# Minibinder variants against a UDP-glycosyltransferases domain-containing protein from the NPAAA clade

Target sequence: MILEHSSVGCFVTHCGAGSLTEGLINTCQMVLMPHLDSDHIINAKIMGRGLKVGVEVKKGQEDGLFTKESICEAVKTVMDDENEIGREVRTNHEKMRNLLLSHDFESSCVDGFCDKLQELVR

Starting binder: SQEELIEEVRKRAKRVLSIIPPKKLARMFALIGIMLDYLMEEISEDDSEEEKEFIAEVFIKQAEDAIEEVVEELKKKENQ

Predicted starting complex, target first:
């Protein structure tokens, strides 16, 4: 499930590939709040720490759950013009958006991904 | 084997694209490919085979889920 709030310029995503793709091609910034599903947690780490195209929400120390305060902190980080992390994320998002919107070669994307996986598994 | 699953993913994704070339599916594959590239840059040649098999399992599943998502969208469109 995707939580979108267009009036504030960002939306919260559970980090499935579909919602991440939709978030990247839009102009709203991404706040990354994955389900406890391990696959989505990996996506959130890559998107937030690796590619830096969104901001991860921190989990609560005691219960491992997201809190209202943690969500608000992530939103503030990505939306604050004076926050260096937010500026980097917004810049990277713009670049990734332009890349994905320019992509017209559907078959080559599939072959590229599958060729990489074959290399990984040898 | 994972090699066989990857080829099944390839065949199925191309079949869906040949019917209706949905930009969404192509963009999803571009994105998961970019994420995979990032992870592969962090893997050393000496990392365990278990780590490589786990990463492959995760990305095979994500590709399968992407295909199913688009297929479900196509089924809903047919019900209109």
């Amino acid at each position: 499930m995707i939580l979108e709030h267009s009036s504030v310029g960002c939306f919260v995503t559970h980090c499935g590939a579909g919602s991440l793709t939709e978030g990247l091609i839009n102009t709203c910034q991404m706040v990354l709040m994955p389900h406890l599903d391990s696959d989505h947690i990996i996506n959130a780490k890559i998107m937030g720490r690796g590619l830096k195209v969104g901001v991860e929400v921190k989990k609560g120390q005691e219960d491992g759950l997201f809190t209202k305060e943690s969500i608000c902190e992530a939103v503030k980080t990505v939306m604050d013009d004076e926050n260096e992390i937010g500026r980097e994320v917004r810049t990277n998002h713009e670049k990734m958006r332009n890349l994905l919107l320019s992509h017209d070669f559907e078959s080559s994307c599939v072959d590229g991904f599958c060729d990489k996986l074959q290399e990984l598994v040898r | 084997s994972q090699e066989e699953l990857i080829e099944e993913v390839r065949k199925r994704a191309k079949r869906v694209l040949s019917i209706i070339p949905p930009k969404k599916l192509a963009r999803m594959f571009a994105l998961i490919g970019i994420m995979l590239d990032y992870l592969m840059e962090e893997i050393s040649e000496d990392d365990s085979e278990e780590e490589k098999e786990f990463i492959a399992e995760v990305f095979i599943k994500q590709a399968e889920d992407a295909i199913e998502e688009v297929v479900e969208e196509l089924k809903k469109k047919e019900n209109q």

All structures and binding outcomes here were computed, and none was measured.

## 1. Position 33

The first variant changed G to L at position 33, and predicted binding was enhanced. This glycine in the binder's second helix had only grazed target F113 and K116, whereas leucine rested against G112 and F113, probably filling space beside the aromatic ring. The variant became the parent.

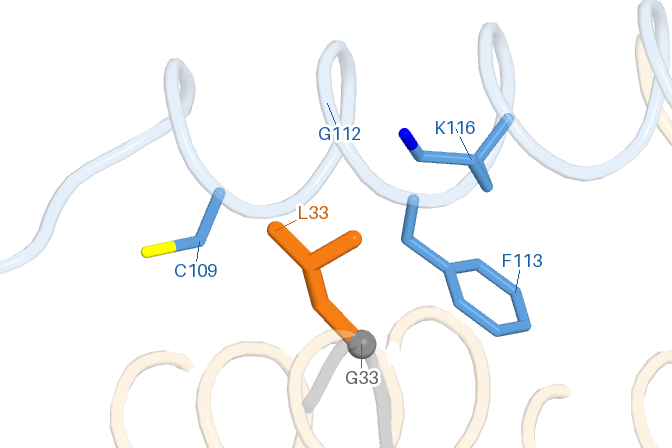
G to L at position 33 near target G112 and F113, with the old side chain gray, the new one orange and target residues blue. Only one of the repeated predictions is pictured each time, with dashes for its possible hydrogen bonds; a bond that most other predictions lack is treated as absent in the text.

## 2. Positions 19, 33 and 59

Relative to the parent, I to E at position 19, L to G at position 33 and F to M at position 59 weakened the predicted association. Position 19 made no lasting contact either way, and methionine kept phenylalanine's contacts with target F113 and L117. Losing the leucine's packing was a likely cause, though not isolated here. The parent stayed.

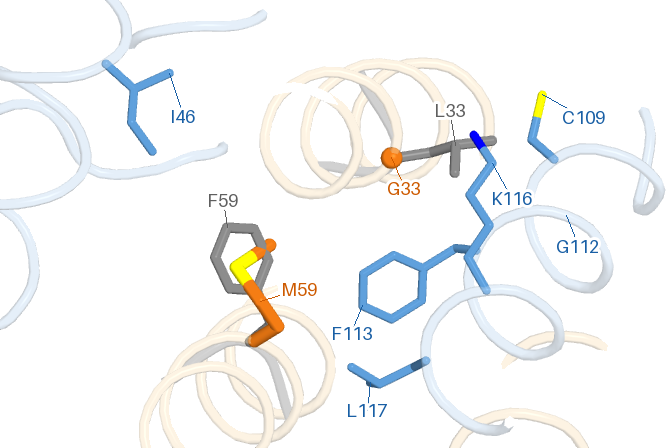
L to G at position 33 and F to M at position 59, near target F113 and L117.

## 3. Positions 2, 6 and 36

Q to R at position 2, I to V at position 6 and L to E at position 36 were flagged as far looser in predicted binding. In the first helix, arginine still met target V121, but the smaller valine lost C114 and V121. Glutamate traded leucine's packing on target F113, K116 and L117 for a salt bridge to K116. Either loss of nonpolar contact could have mattered, and the variant was dropped.

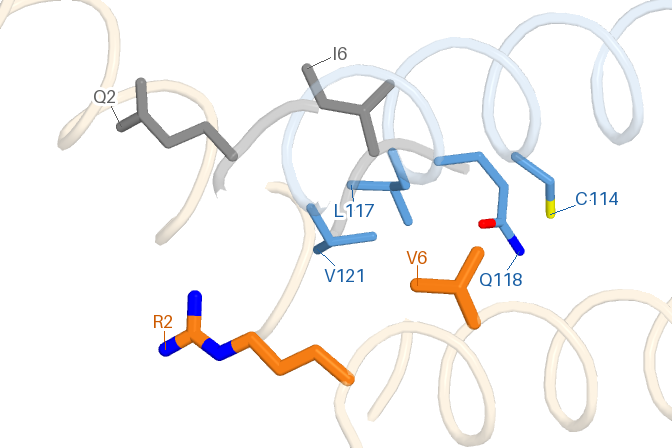
I to V at position 6 and Q to R at position 2, near target C114, Q118 and V121.

## 4. Position 3

With E to L at position 3, the binder's predicted hold stayed about the same. Glutamate had made a backbone hydrogen bond with target Q118 and a salt bridge with R122. Leucine lay against Q118 and V121 instead, while binder Q2 and I6 lost V121. The exchanges apparently balanced, and the parent was kept.

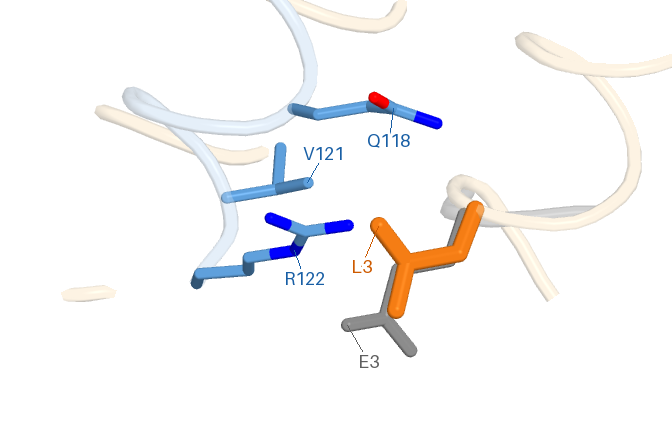
E to L at position 3, near target Q118, V121 and R122.

## 5. Position 60

The next variant changed I to F at position 60, and predicted binding was diminished. The larger ring, in the third helix, settled on target L117, which isoleucine had only brushed. However, binder F59 lost L117, so the ring may have displaced a useful neighbor. It was not kept.

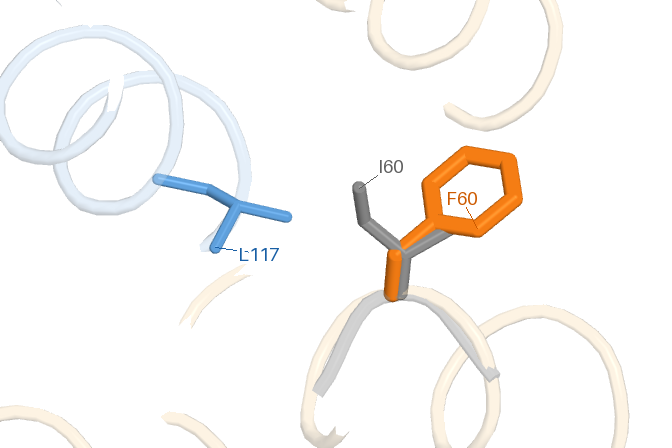
I to F at position 60, near target L117.

## 6. Position 27

Relative to the parent, R to M at position 27 left the predicted association essentially unaltered. Arginine had leaned on target F105, and methionine added T21 and I25. The extra nonpolar contact brought no evident benefit, so arginine stayed.

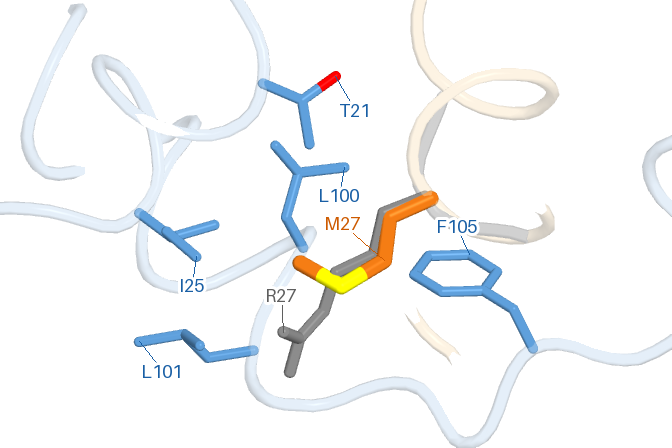
R to M at position 27, near target T21, I25 and F105.

## 7. Position 69

E to Q at position 69 was flagged as indistinguishable from the parent in predicted binding. Both side chains only skimmed target G18, suggesting that charge mattered little at this peripheral site. Binder K24 gained a salt bridge to target E22, but the parent remained.

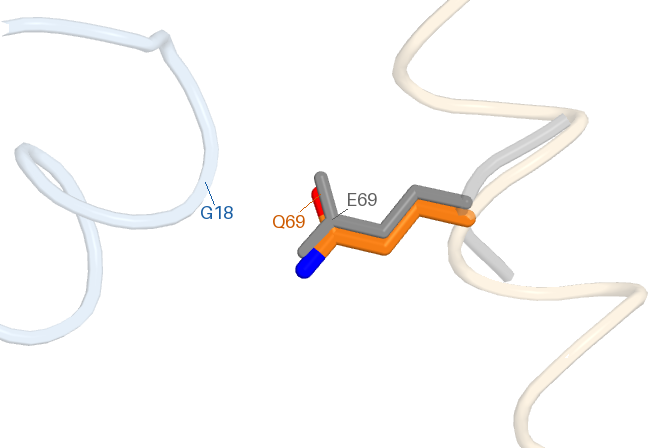
E to Q at position 69, near target G18.

## 8. Positions 6, 58 and 59

With I to Y at position 6, V to T at position 58 and F to Y at position 59, the predicted hold loosened greatly. Y6 lost target C114 and V121, and T58 eased away from D39 and I42. Y59 kept target F113 but exchanged L117 for I42 and a hydrogen bond to N43. Each mutation put a hydroxyl into a nonpolar contact, but their effects could not be separated. None was kept.

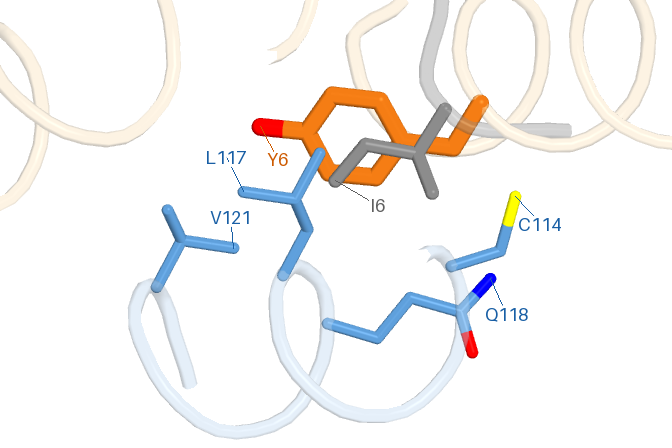
I to Y at position 6, near target C114, L117, Q118 and V121.

## 9. Position 10

This variant changed R to Y at position 10, and predicted binding was reduced. Arginine had formed salt bridges with target D111 and D115. Tyrosine hydrogen-bonded to D111 and lay against V110 and C114, while binder E7 lost its hydrogen bond to target Q118. A neutral ring seemed a poorer match for the acidic pair, and arginine was retained.

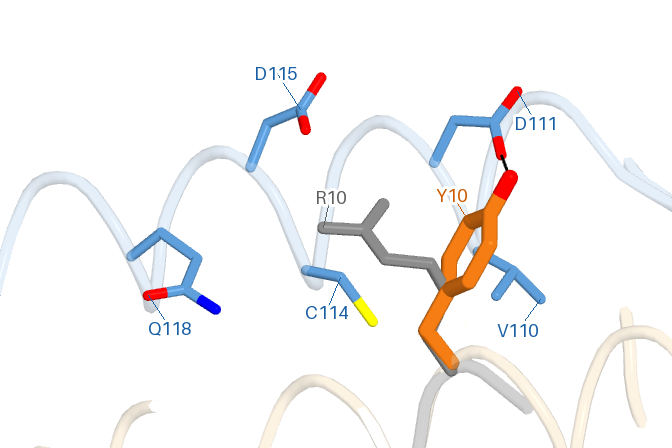
R to Y at position 10, near target V110, D111 and D115.

## 10. Positions 10, 24 and 31

Relative to the parent, R to Q at position 10, K to R at position 24 and L to M at position 31 weakened the predicted association. Glutamine, like tyrosine, replaced the salt bridges with a hydrogen bond to target D111. R24 gained a salt bridge to target E22, while M31 picked up A17 but lost T21 and L24. The missing charge at position 10 was plausibly one cause among others. The parent stayed.

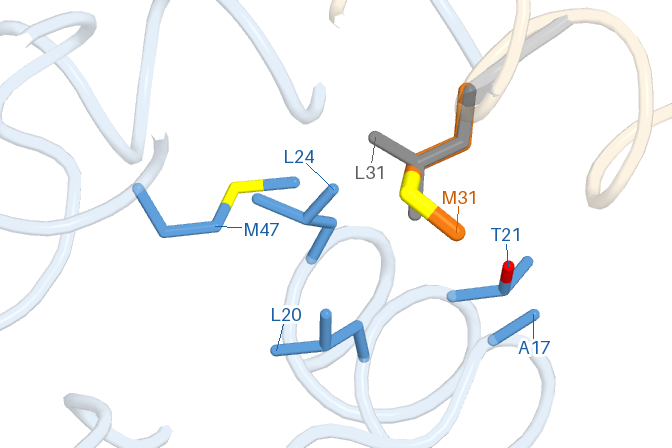
L to M at position 31, near target L20, T21, L24 and M47.

## 11. Positions 37, 58 and 76

D to E at position 37, V to Q at position 58 and K to A at position 76 were flagged as tighter in predicted binding. Aspartate had formed a salt bridge with target K116, whereas the longer glutamate packed against both K116 and F113. Q58 gave up valine's contacts with target D39 and I42, and position 76 made no stable contact before or after. This variant alone could not apportion credit, and all three mutations entered the new parent.

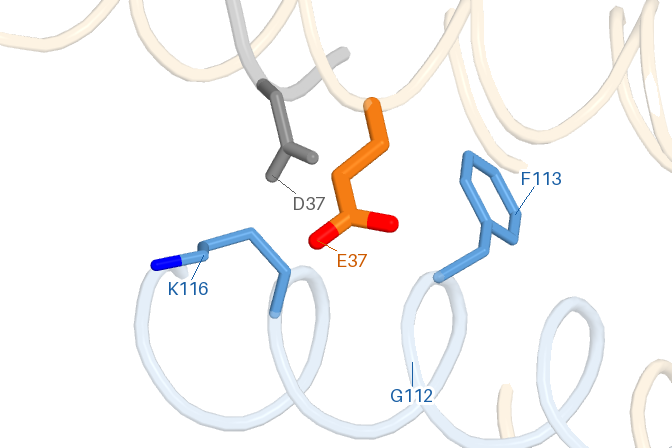
D to E at position 37, near target F113 and K116.

## 12. Position 52

With K to I at position 52, the predicted hold loosened. Both residues met target L120 from the third helix, so the local contact did not explain the result. Farther away, binder K14, L17 and K24 lost contacts while others formed, suggesting a shifted pose. Lysine was kept.

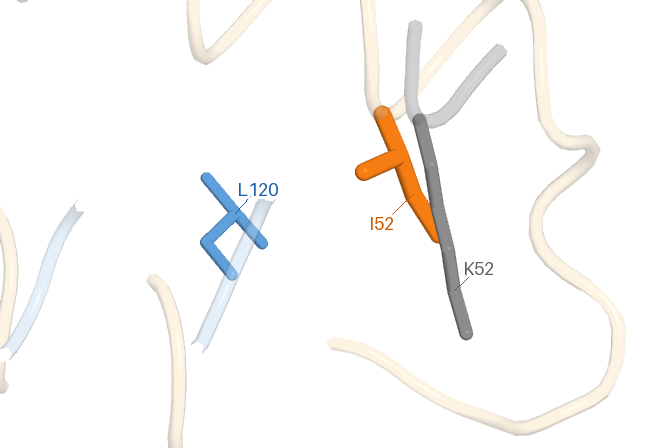
K to I at position 52, near target L120.

## 13. Position 6

The next variant changed I to L at position 6, and predicted binding was greatly diminished. Leucine kept target C114, L117 and Q118 but lost V121, while binder Q2 lost V121 and E3 lost Q118. Since the two side chains are isomers, shape probably mattered, with isoleucine better seating the start of the first helix. The parent stayed.

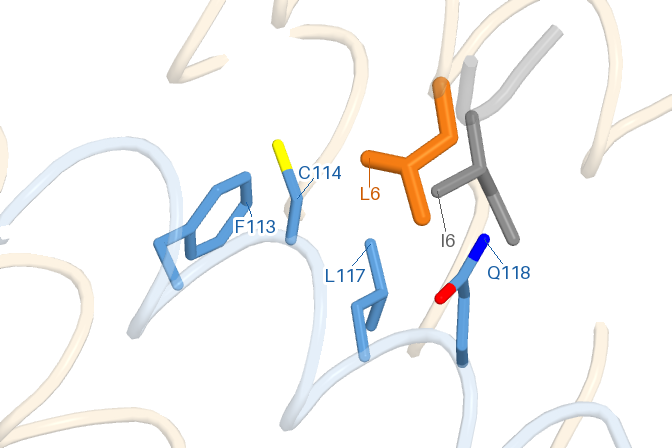
I to L at position 6, near target C114, L117 and Q118.

## 14. Position 37

Relative to the parent, E to D at position 37 sharply weakened the predicted association. Aspartate restored the salt bridge to target K116 but lost the packing on F113 and K116. This reversal isolated position 37 and suggested that glutamate's extra methylene mattered more than that ion pair. Glutamate stayed.

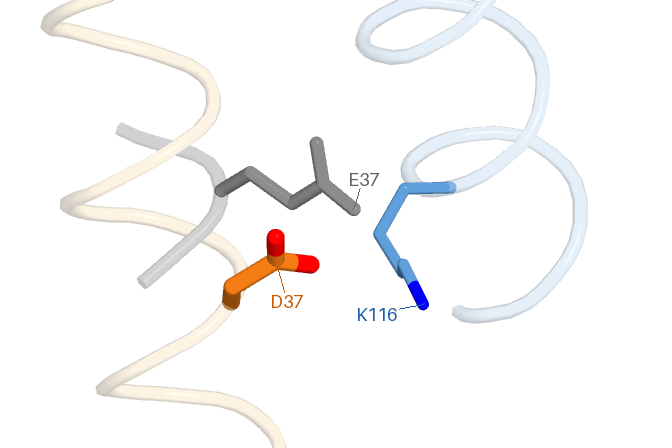
E to D at position 37, near target K116.

## 15. Position 37

E to T at position 37 was flagged as far looser in predicted binding. The complex could not be modelled reliably, leaving the new contacts unknown. Like aspartate, threonine may have been too short to reproduce glutamate's packing on target F113 and K116. It was dropped.

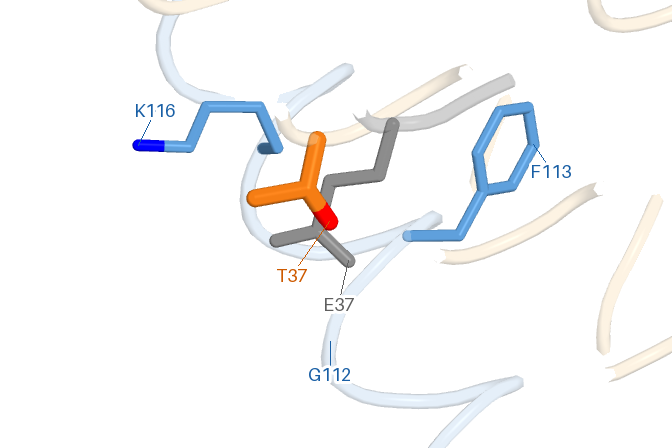
E to T at position 37, overlaid on the parent's pose near target F113 and K116.

## 16. Positions 7, 32 and 55

With E to I at position 7, I to T at position 32 and I to E at position 55, the predicted hold loosened greatly. In the parent, E7 hydrogen-bonded to target Q118, I32 met A17 and I55 met L120. Each mutation reversed the polarity of a contacting residue, but no dependable pose emerged to show which mattered. None was kept.

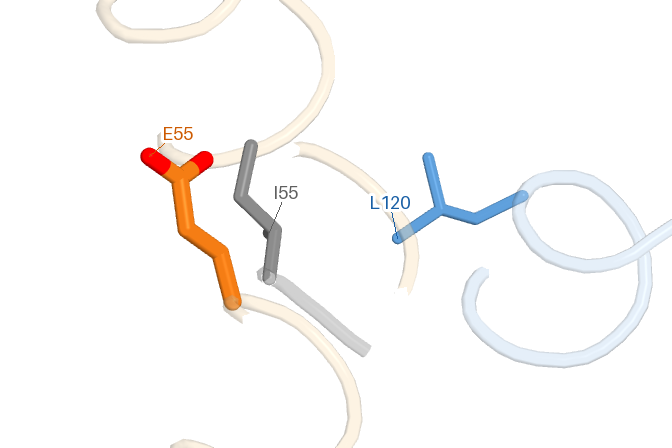
I to E at position 55, overlaid on the parent's pose near target L120.

## 17. Positions 9, 35 and 56

This variant changed V to W at position 9, M to L at position 35 and A to W at position 56, and predicted binding was greatly reduced. V9 had grazed target C114, M35 had nestled against N43, I46 and M47, and A56 had met L120. Bulky tryptophans or the loss of methionine's flexibility could have spoiled the fit, but the new pose was too uncertain to tell. The parent stayed.

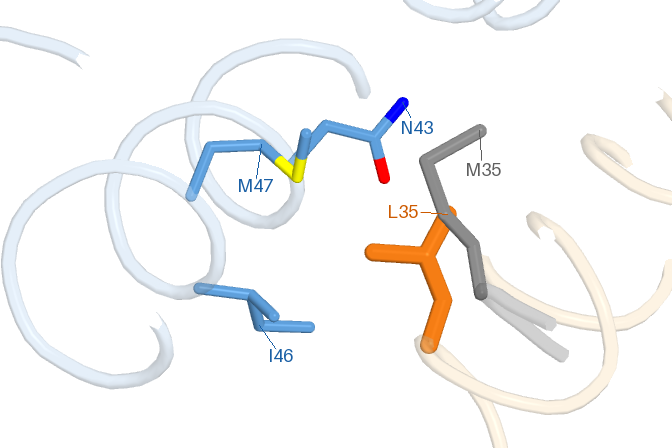
M to L at position 35, near target N43, I46 and M47.

## 18. Position 30

Relative to the parent, A to W at position 30 sharply weakened the predicted association. Alanine had sat against target E106 and C109, probably leaving too little room for an indole ring, though no trustworthy pose was obtained. Alanine was retained.

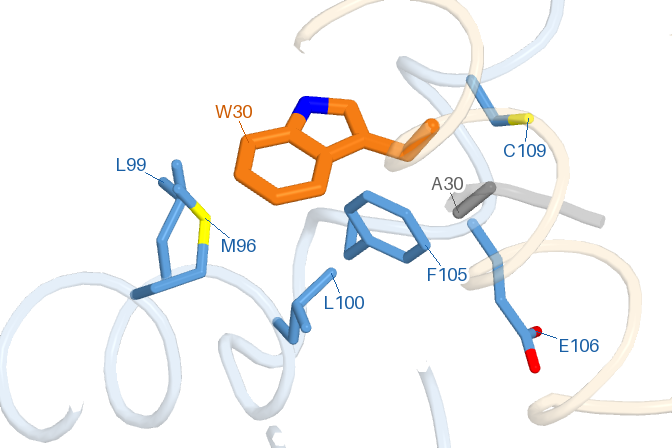
A to W at position 30, near target E106 and C109.

## The best design

Variant 11 was best overall, with a confidently modelled interface and far stronger predicted binding than the start. It carried G to L at position 33, D to E at position 37, V to Q at position 58 and K to A at position 76.

Final binder: SQEELIEEVRKRAKRVLSIIPPKKLARMFALILIMLEYLMEEISEDDSEEEKEFIAEQFIKQAEDAIEEVVEELKAKENQ

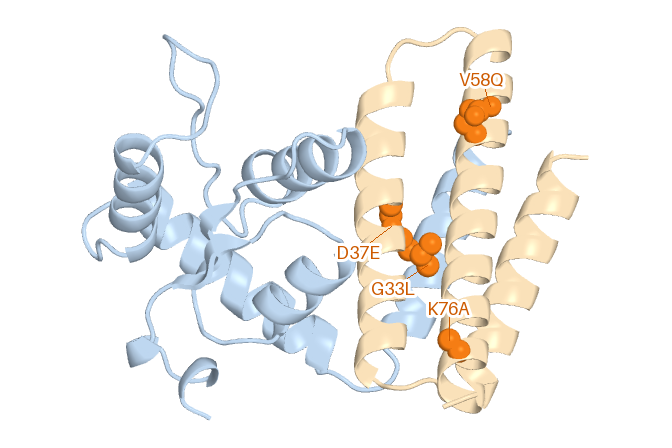
The final complex, with the target pale blue, the binder pale orange and side chains differing from the start as orange spheres.

## What the target wants

The predictions favored close packing along the target helix bearing V110, F113, L117 and V121. Around F113, they favored leucine at binder position 33 and glutamate at 37, alongside the existing L36, M40 and F59. From the first helix, they favored isoleucine at 6 against target C114 through V121, and positively charged arginine at 10 facing D111 and D115. Binder L31 and M35 covered another largely nonpolar patch around target L20, I46 and M47, though neither was changed alone.

The predictions disfavored shorter residues at binder position 37, neutral ones at 10, leucine at 6, isoleucine at 52, and added aromatic bulk at 30 or 60. Positions 3, 27 and 69 tolerated the substitutions tried. Overall, side chains of fitting length and shape were favored over simply adding contacts or salt bridges.